# Reading an antibody interface with adenosylmethionine decarboxylase

The target is adenosylmethionine decarboxylase from the Patescibacteria group: MKNTWGKPRTKNFVLIRGKHLIIDAYGIKEKKLKNQRAIKKLLGGLPKKFKMRTLRQPAVAKVVSDKYYDWGISGFVMLYESHISLHTWPNEGYVAMDIYSCKDFNDKEIVKYLKKYWSCGKIKVKTILRG

The starting binder is an antibody Fv, with chains VH and VL: VH: QVQLVQSGAEVKKPGSSVKVSCKASGGSDFMVKISWVRQAPGQGLEYLGWILPFHEYPKYNEKFKGRVTITADKSTSTAYMELSSLRSEDTAVYYCAREDLLSESGHPGEYWGQGTMVTVSS VL: DVVMTQSPLSLPVTLGQPASISCRSSQSLVFSPGNTRLYWFQQRPGQSPRRLIYKASNRDSGVPDRFSGSGSGTDFTLKISRVEAEDVGVYYCMQSGDQLQTFGQGTKLEIK

Computed backbone of the complex, before any changes:
């Protein structure tokens, strides 16, 4: 039986199906974390900068949660290669971002770009290989 | 139920430093904010700063920036506030307070520690 | 910084009578519908502060219904409909906006 989709592979022959970049950025001005128009523009422009293609226009929403005593922004852009998402916590100066793609991308360049974009004081990054 | 237990009273000389601990029992360390507030004798409440212990990210009141350091140890569920270059005007009760950012009642000041008296005298 | 101004600073009250404490902020504390970042705390003698009211008008669990908060924008009021002996202490308003929290000066409530 030949099943190329579900067959396990040895560690010497690894089929990588995607890379997931997990980003936590801190010390960001509240106004940047509440700027819906700028964040929508970021989500629309970031894929092109790193040679990924958007499938739909970015969706950005103001989130007024009954759990969180402020409001934040949730954003998502669907890519041909997967997605980029973010959630802001403006009162804490914090944003959580996910960049997942089945195409390879330059982690260091993305992190450098986002650190400048957010003007953040601290950024934490983790890369997970999927597959 | 969450409880915050602080370290005991301290007497310090001017120019030294003090480190106050705040141990949380019960509740989660995820998406939690620990704040530090002080109260000089006969005076009101004054905010020093906060930390997100899970993220190890502090924020300080600019009045105290450079003298205050707020840290956390997730393995012991303990937050710390260290104040350096102590002056007599730093004599106060120091409180920690906790809020859960993911609960409706988790607004600022949900839980308070018992307070730690710090006396700065020559 | 957002300046919080309380009035009166000293409030002697006869047992069983109402009490009212005003708090004014230097800027609006309404950040979105239902999200007014104004809080009231009680500090009994020798104790840690205790939150009474969150988001201007919501009474915390276990707080007697004789306590109520009201107001919007920059002007807020804490009311006690019938003062009891256990209400002695200092009352603080606090704003929790823009990542920096600030307190009012406090209002000392005493029984005449």
């Amino acid at each position: 039986m030949k099943n190329t989709w579900g067959k396990p592979r040895t560690k010497n022959f690894v089929l990588i199906r995607g890379k997931h970049l997990i980003i936590d950025a801190y010390g960001i001005k509240e106004k940047k974390l509440k700027n819906q128009r700028a964040i929508k523009k970021l989500l629309g422009g970031l894929p092109k900068k790193f040679k990924m293609r958007t499938l739909r226009q970015p969706a950005v929403a103001k989130v007024v949660s009954d759990k969180y005593y402020d409001w934040g922004i949730s954003g998502f852009v669907m890519l041909y290669e997967s997605h980029i998402s973010l959630h802001t916590w403006p009162n804490e100066g914090y944003v959580a971002m996910d960049i997942y793609s089945c195409k390879d991308f330059n982690d260091k360049e993305i992190v450098k770009y986002l650190k400048k974009y957010w003007s953040c004081g601290k950024i934490k990054v983790k890369t997970i290989l999927r597959g | 139920q969450v409880q915050l237990v602080q370290s005991g009273a301290e007497v310090k000389k001017p120019g030294s430093s003090v480190k106050v601990s705040c141990k949380a029992s019960g509740g989660s360390d995820f998406m939690v904010k620990i704040s530090w507030v002080r109260q000089a004798p006969g005076q009101g409440l004054e905010y020093l700063g906060w930390i997100l212990p899970f993220h190890e990210y502090p924020k300080y009141n600019e009045k105290f920036k450079g003298r205050v350091t707020i840290t956390a140890d997730k393995s012991t569920s303990t937050a710390y506030m260290e104040l350096s270059s102590l002056r007599s005007e730093d004599t106060a009760v120091y409180y920690c307070a906790r809020e859960d950012l993911l609960s409706e009642s988790g607004h600022p000041g949900e839980y308070w520690g018992q307070g730690t008296m710090v006396t700065v005298s020559s | 910084d957002v300046v919080m101004t309380q009035s009166p600073l000293s409030l002697p009250v006869t047992l069983g009578q109402p009490a009212s404490i005003s708090c004014r902020s230097s800027q609006s504390l309404v950040f979105s519908p239902g999200n007014t970042r104004l809080y009231w705390f009680q500090q009994r003698p020798g104790q840690s502060p205790r939150r009474l009211i969150y988001k201007a008008s919501n009474r915390d669990s276990g707080v007697p219904d004789r306590f109520s908060g009201s107001g919007s924008g920059t002007d807020f009021t804490l009311k006690i409909s019938r003062v009891e002996a256990e209400d002695v202490g200092v009352y603080y308003c606090m704003q929790s906006g823009d990542q920096l929290q600030t307190f009012g000066q406090g209002t000392k409530l005493e029984i005449k």

Numbering is sequential along each chain, with no antibody scheme applied. All structures and outcomes here are a model's predictions, and none has been checked by experiment.

The site includes a target loop from Lys62 to Trp71, rich in charged and aromatic side chains, and a short helical stretch from Pro90 to Glu92. Target Tyr26, Trp89 and Tyr94 lie on nearby strands, and Glu30 and Lys34 add further charges. Each design is made from the best so far, called the parent, and compared with it.

## CDR-H2 and its neighbours

What happens with VH Tyr57Arg? Predicted affinity decreases sharply. In the parent, this CDR-H2 tyrosine lies against target Tyr26 and Gly27 and hydrogen-bonds to the Gly27 backbone. With arginine, the model cannot place the binder reliably. A flexible, charged chain is probably a poor substitute for a flat ring that holds its hydroxyl in position.

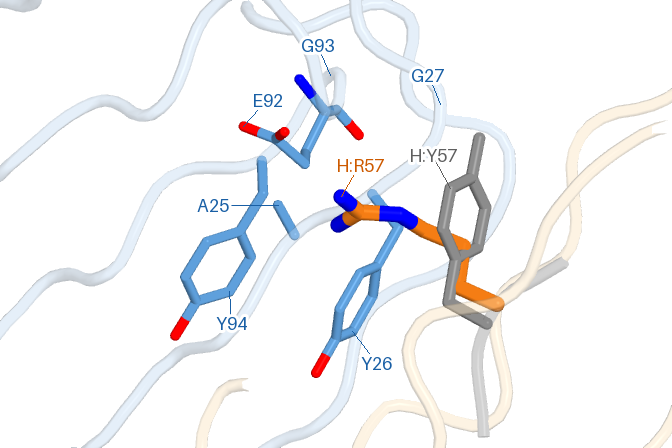
VH Tyr57Arg is laid onto the parent's pose near target Tyr26, Gly27 and Tyr94, with the old side chain gray, the new one orange and the target's residues blue. Each close-up shows one of several predicted models, with close polar atoms joined by dashes; the text goes by what most predictions agree on, which may be fewer bonds.

How about VH Trp50Ser + VH Phe54Tyr? This design underperforms in silico. VH Trp50 rests against target Glu92 in the parent, whereas VH Phe54 only grazes target Lys124. The new pose is uncertain. Shrinking tryptophan to serine plausibly leaves a gap, but the effects of the two edits cannot be separated.

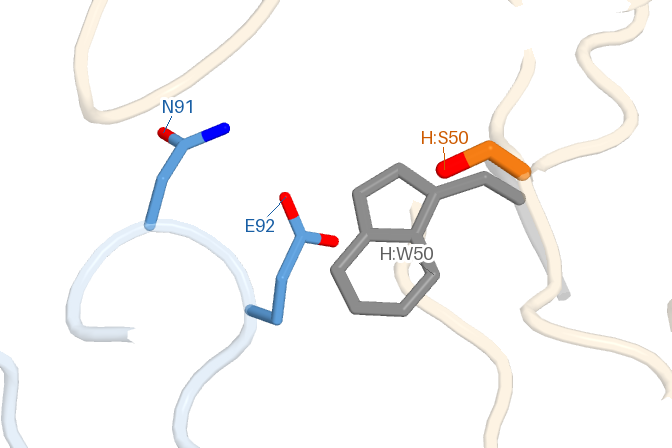
VH Trp50Ser is shown with target Asn91 and Glu92.

Where does VH Trp50His + VL Arg37Leu land? It comes out far behind in the prediction. The pair replaces both the large ring against target Glu92 and the CDR-L1 arginine against target Asp70, and no dependable pose results. Less packing surface, the loss of a positive charge beside an acid, or both could be responsible.

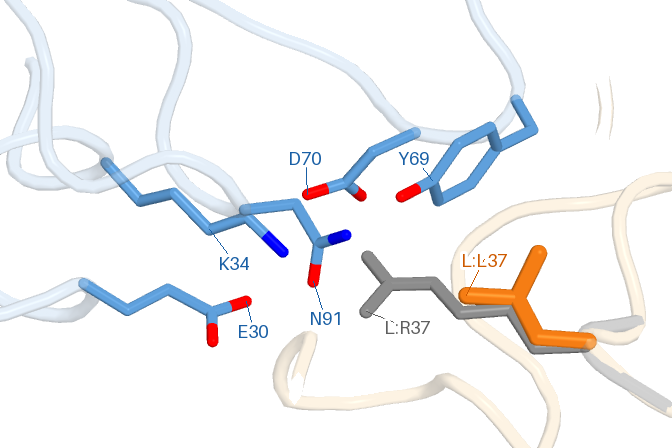
VL Arg37Leu is laid onto the parent's pose near target Glu30, Asp70 and Asn91.

## CDR-H1 and CDR-L1

What would you expect from VH Lys33Tyr + VL Asn35Tyr? By the model, this design is much less likely to bind. The parent's VH Lys33 lies against target Glu92, forms a salt bridge with it and hydrogen-bonds to target Tyr69. VL Asn35 merely brushes target Tyr69, Asp70 and Trp71. Tyrosine cannot supply that salt bridge, and extra bulk may also crowd the target loop, but without a reliable pose both remain inferences.

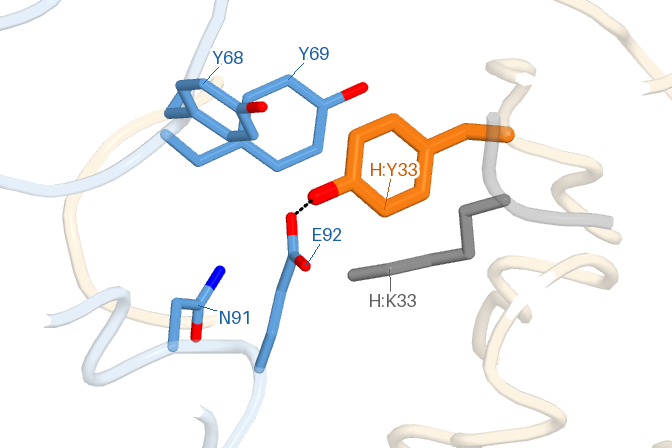
VH Lys33Tyr appears beside target Tyr69, Asn91 and Glu92.

And the next residue along, with VH Ile34Thr? Predicted affinity decreases steeply. This CDR-H1 isoleucine has no consistent contact with the target, and the threonine design has no trustworthy pose, so contacts do not explain the result. Position 34 of VH usually points into the domain's core, where a smaller, polar residue might unsettle the loop carrying VH Lys33.

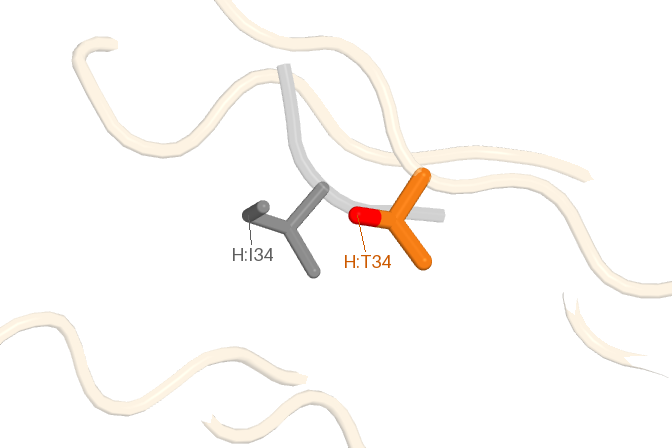
VH Ile34Thr is shown with no target residue close enough to draw.

What does VL Arg37His do on its own? It comes out behind in the prediction, so the starting design remains the parent. Arginine lies against target Asp70, while histidine leaves the binder's placement unresolved. Histidine is shorter and mostly uncharged at neutral pH, which suggests that reach or positive charge matters here. The earlier design with leucine at this position fits that reading.

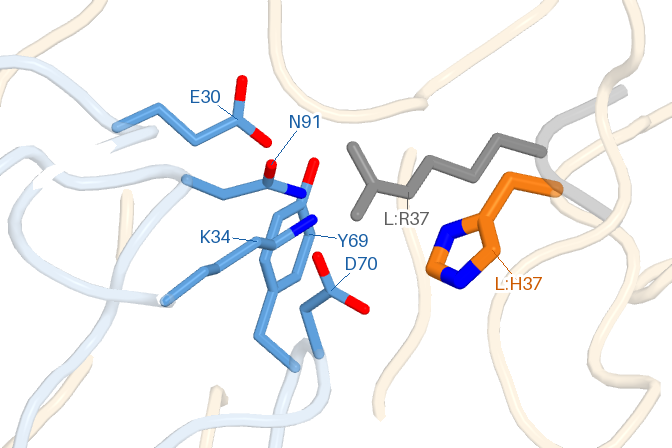
VL Arg37His is drawn among target Glu30, Lys34, Asp70 and Asn91.

How does VL Ser32Asp fare? Predicted affinity increases greatly. The CDR-L1 serine only skims target Lys62 and Val64, whereas aspartate forms a salt bridge with Lys62 and sits against target Trp71. Other contacts appear as well: VH Leu101 meets target Tyr69, VL Phe31 meets target Glu30, and VL Lys55 hydrogen-bonds to the backbone of target Tyr68. The new charge pair seems to help seat the antibody along the loop. This design becomes the parent.

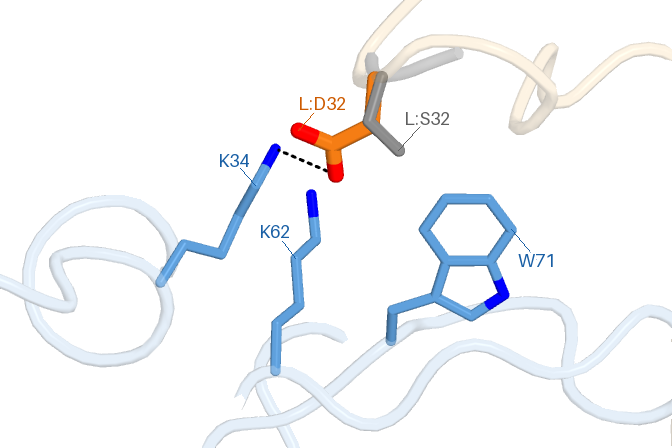
VL Ser32Asp is shown near target Lys34, Lys62 and Trp71, with the old binder laid onto the new pose.

## Around the target's aromatic loop

What follows from VH Glu104Ser + VL Asn35His? The prediction is about level with the parent. Both original residues touch the target only lightly. Now the CDR-H3 serine rests on target Lys67 and the histidine on target Val64. The backbone of VL Asp98 gains a hydrogen bond to target Glu30, while VL Phe31 loses its packing there. New contacts need not add up to a net gain, and neither edit is kept.

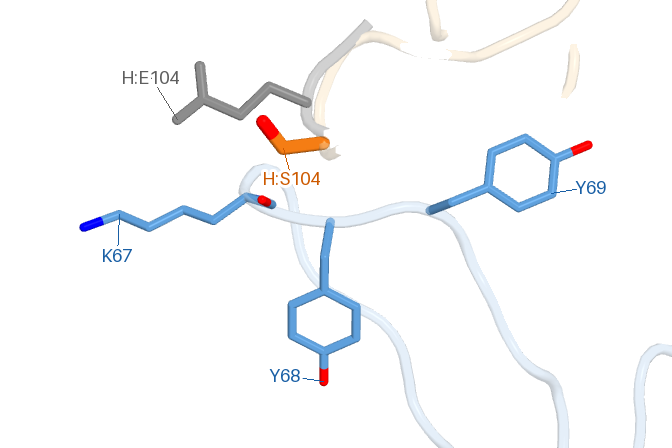
VH Glu104Ser appears with target Lys67, Tyr68 and Tyr69.

What if a ring gives way to a flexible chain, in VL Phe31Met? Predicted affinity is essentially unchanged. Phenylalanine lies against target Glu30, and its backbone hydrogen-bonds to target Lys34. Methionine makes only glancing contact with these residues and with target Asp70 and Trp71, and the bond from VL Lys55 to target Tyr68 disappears. The lost contacts apparently contribute little in this parent, which stays as it is.

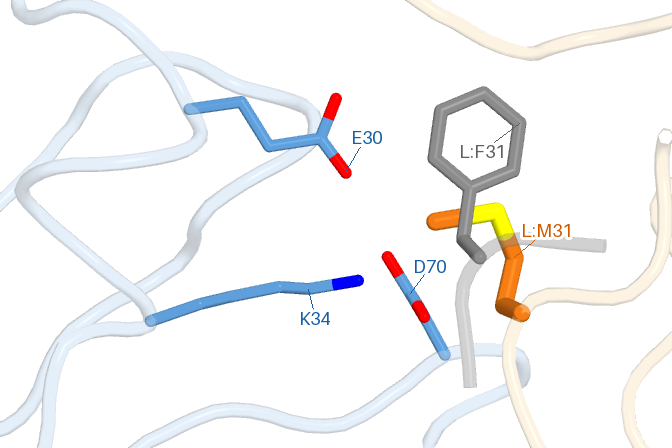
VL Phe31Met is shown beside target Glu30, Lys34 and Asp70.

What does reversing a charge with VH Glu99Arg do? The design performs much like the parent in silico and is not kept. The CDR-H3 glutamate touches target Tyr69 and sits near another acid, target Glu92. Arginine retains the tyrosine contact and forms a salt bridge with Glu92, while VL Tyr39 and VL Ser96 also engage Tyr69. However, VH Leu101 loses its contact with that tyrosine, and VL Asp32 comes close to the like-charged target Asp70. These gains and costs may cancel.

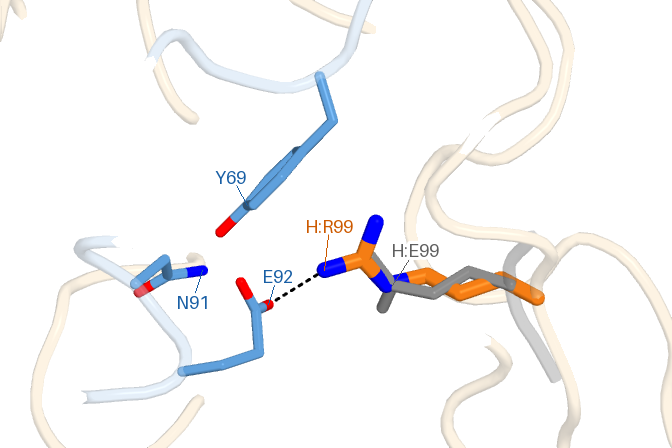
VH Glu99Arg is drawn with target Tyr69, Asn91 and Glu92.

How does CDR-H3 respond to VH Glu104Pro? By the model, binding is about as likely as before. Glutamate and proline each just brush target Lys67, and contacts elsewhere stay the same. Proline restricts the backbone, but that brings no evident benefit here, and the parent is retained.

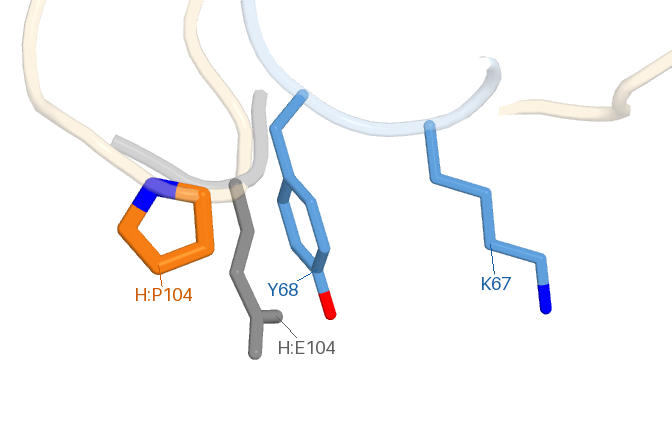
VH Glu104Pro is shown next to target Lys67 and Tyr68.

## The loops facing target Tyr69 and Glu92

What about a shorter polar side chain, with VH Lys33Asn? It underperforms badly in silico, and the model settles on no clear pose. Asparagine lacks the charge for lysine's salt bridge to target Glu92 and may be too short to reach target Tyr69. This edit isolates the position, and it suggests that losing the lysine also mattered in the earlier design with tyrosine here.

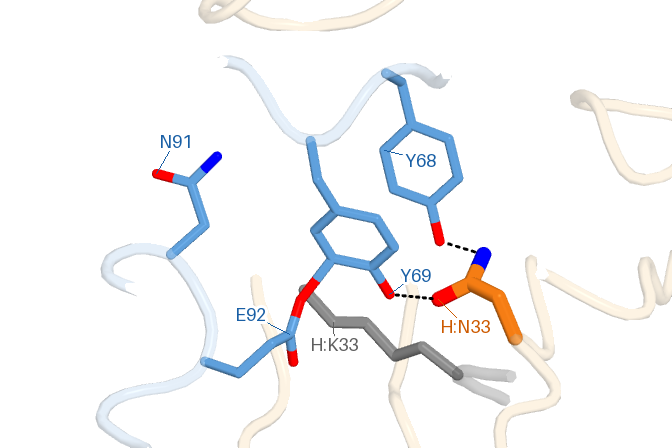
VH Lys33Asn appears among target Tyr68, Tyr69, Asn91 and Glu92.

What comes of trading an acid for its amide, in VH Glu99Gln? Predicted affinity increases, and this design becomes the parent. Glutamine touches target Tyr69 more lightly than glutamate does, but it places no negative charge beside target Glu92. Relief of repulsion is the likely reason. Arginine also removes that repulsion without a net gain, perhaps because its bulk forces adjustments that glutamine avoids.

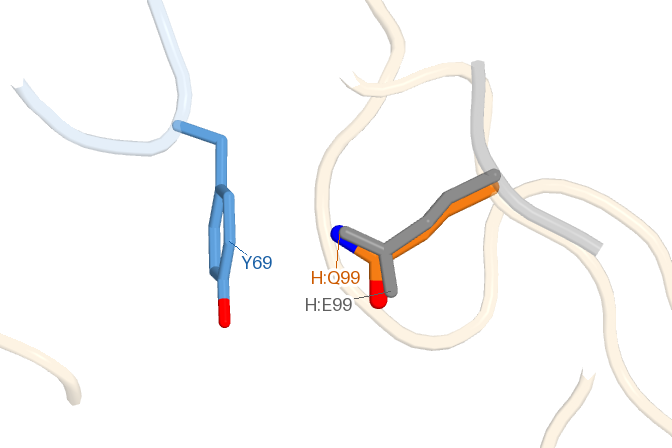
VH Glu99Gln is shown with target Tyr69.

On this parent, how does VH Glu104Pro + VL Gly97Ser turn out? It comes out ahead in the prediction, and both edits are kept. VH Glu104 here lies against target Lys67 and Tyr68. Proline instead rests on Tyr68 and Trp71 and shares a backbone-to-backbone hydrogen bond with target Tyr69. In CDR-L3, the serine exchanges glycine's faint contact with target Asn91 for a faint one with target Glu30.

Elsewhere, VL Phe31 gains contacts with target Lys34 and Pro90, and VL Lys55 trades packing against target Tyr69 for a salt bridge with target Asp70. The backbones of VL Ser96 and VL Gln99 lose their hydrogen bonds to target Asn91. Proline alone makes little difference on the earlier parent, and the serine is never tried alone, so neither can take the credit.

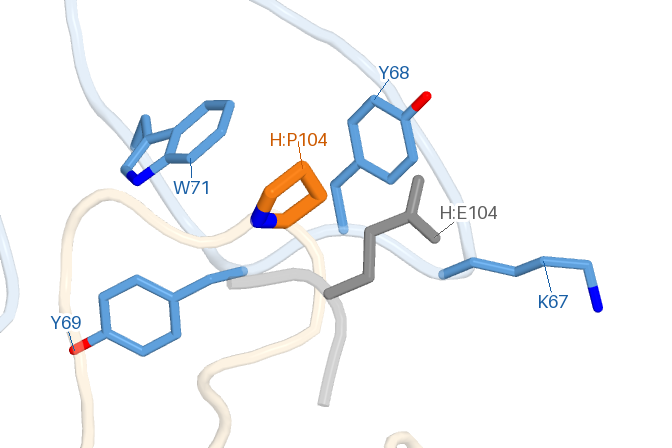
VH Glu104Pro is drawn with target Lys67, Tyr68, Tyr69 and Trp71.

## The whole interface

The best design overall carries VH Glu99Gln + VH Glu104Pro + VL Ser32Asp + VL Gly97Ser. It far outperforms the start in silico, and its interface is modelled with confidence.

Its sequence is: VH: QVQLVQSGAEVKKPGSSVKVSCKASGGSDFMVKISWVRQAPGQGLEYLGWILPFHEYPKYNEKFKGRVTITADKSTSTAYMELSSLRSEDTAVYYCARQDLLSPSGHPGEYWGQGTMVTVSS VL: DVVMTQSPLSLPVTLGQPASISCRSSQSLVFDPGNTRLYWFQQRPGQSPRRLIYKASNRDSGVPDRFSGSGSGTDFTLKISRVEAEDVGVYYCMQSSDQLQTFGQGTKLEIK

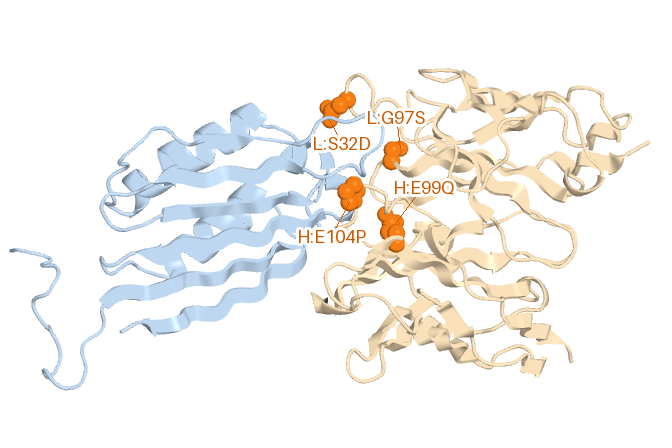
The whole final complex has the target in pale blue, the binder in pale orange and the side chains that differ from the start as orange spheres.

So what does this target want from a binder? The predictions favor well-placed complementary charges: lysine at VH 33 for target Glu92, aspartate at VL 32 for target Lys62, and arginine at VL 37, which in the final model forms salt bridges with target Glu30 and Asp70. At VH 99, they prefer neutral glutamine to either glutamate or arginine.

They also favor tyrosine at VH 57, against target Tyr26 and Gly27, and probably tryptophan at VH 50, although that evidence comes only from paired edits. Proline at VH 104 and serine at VL 97 are supported as a pair, and VL 31 accepts either phenylalanine or methionine.

The changes to avoid, by these predictions, are removing the positive charge at VH 33 or VL 37, putting arginine at VH 57, leaving an acid at VH 99, and replacing VH Ile34 with threonine, even though that isoleucine makes no steady contact with the target.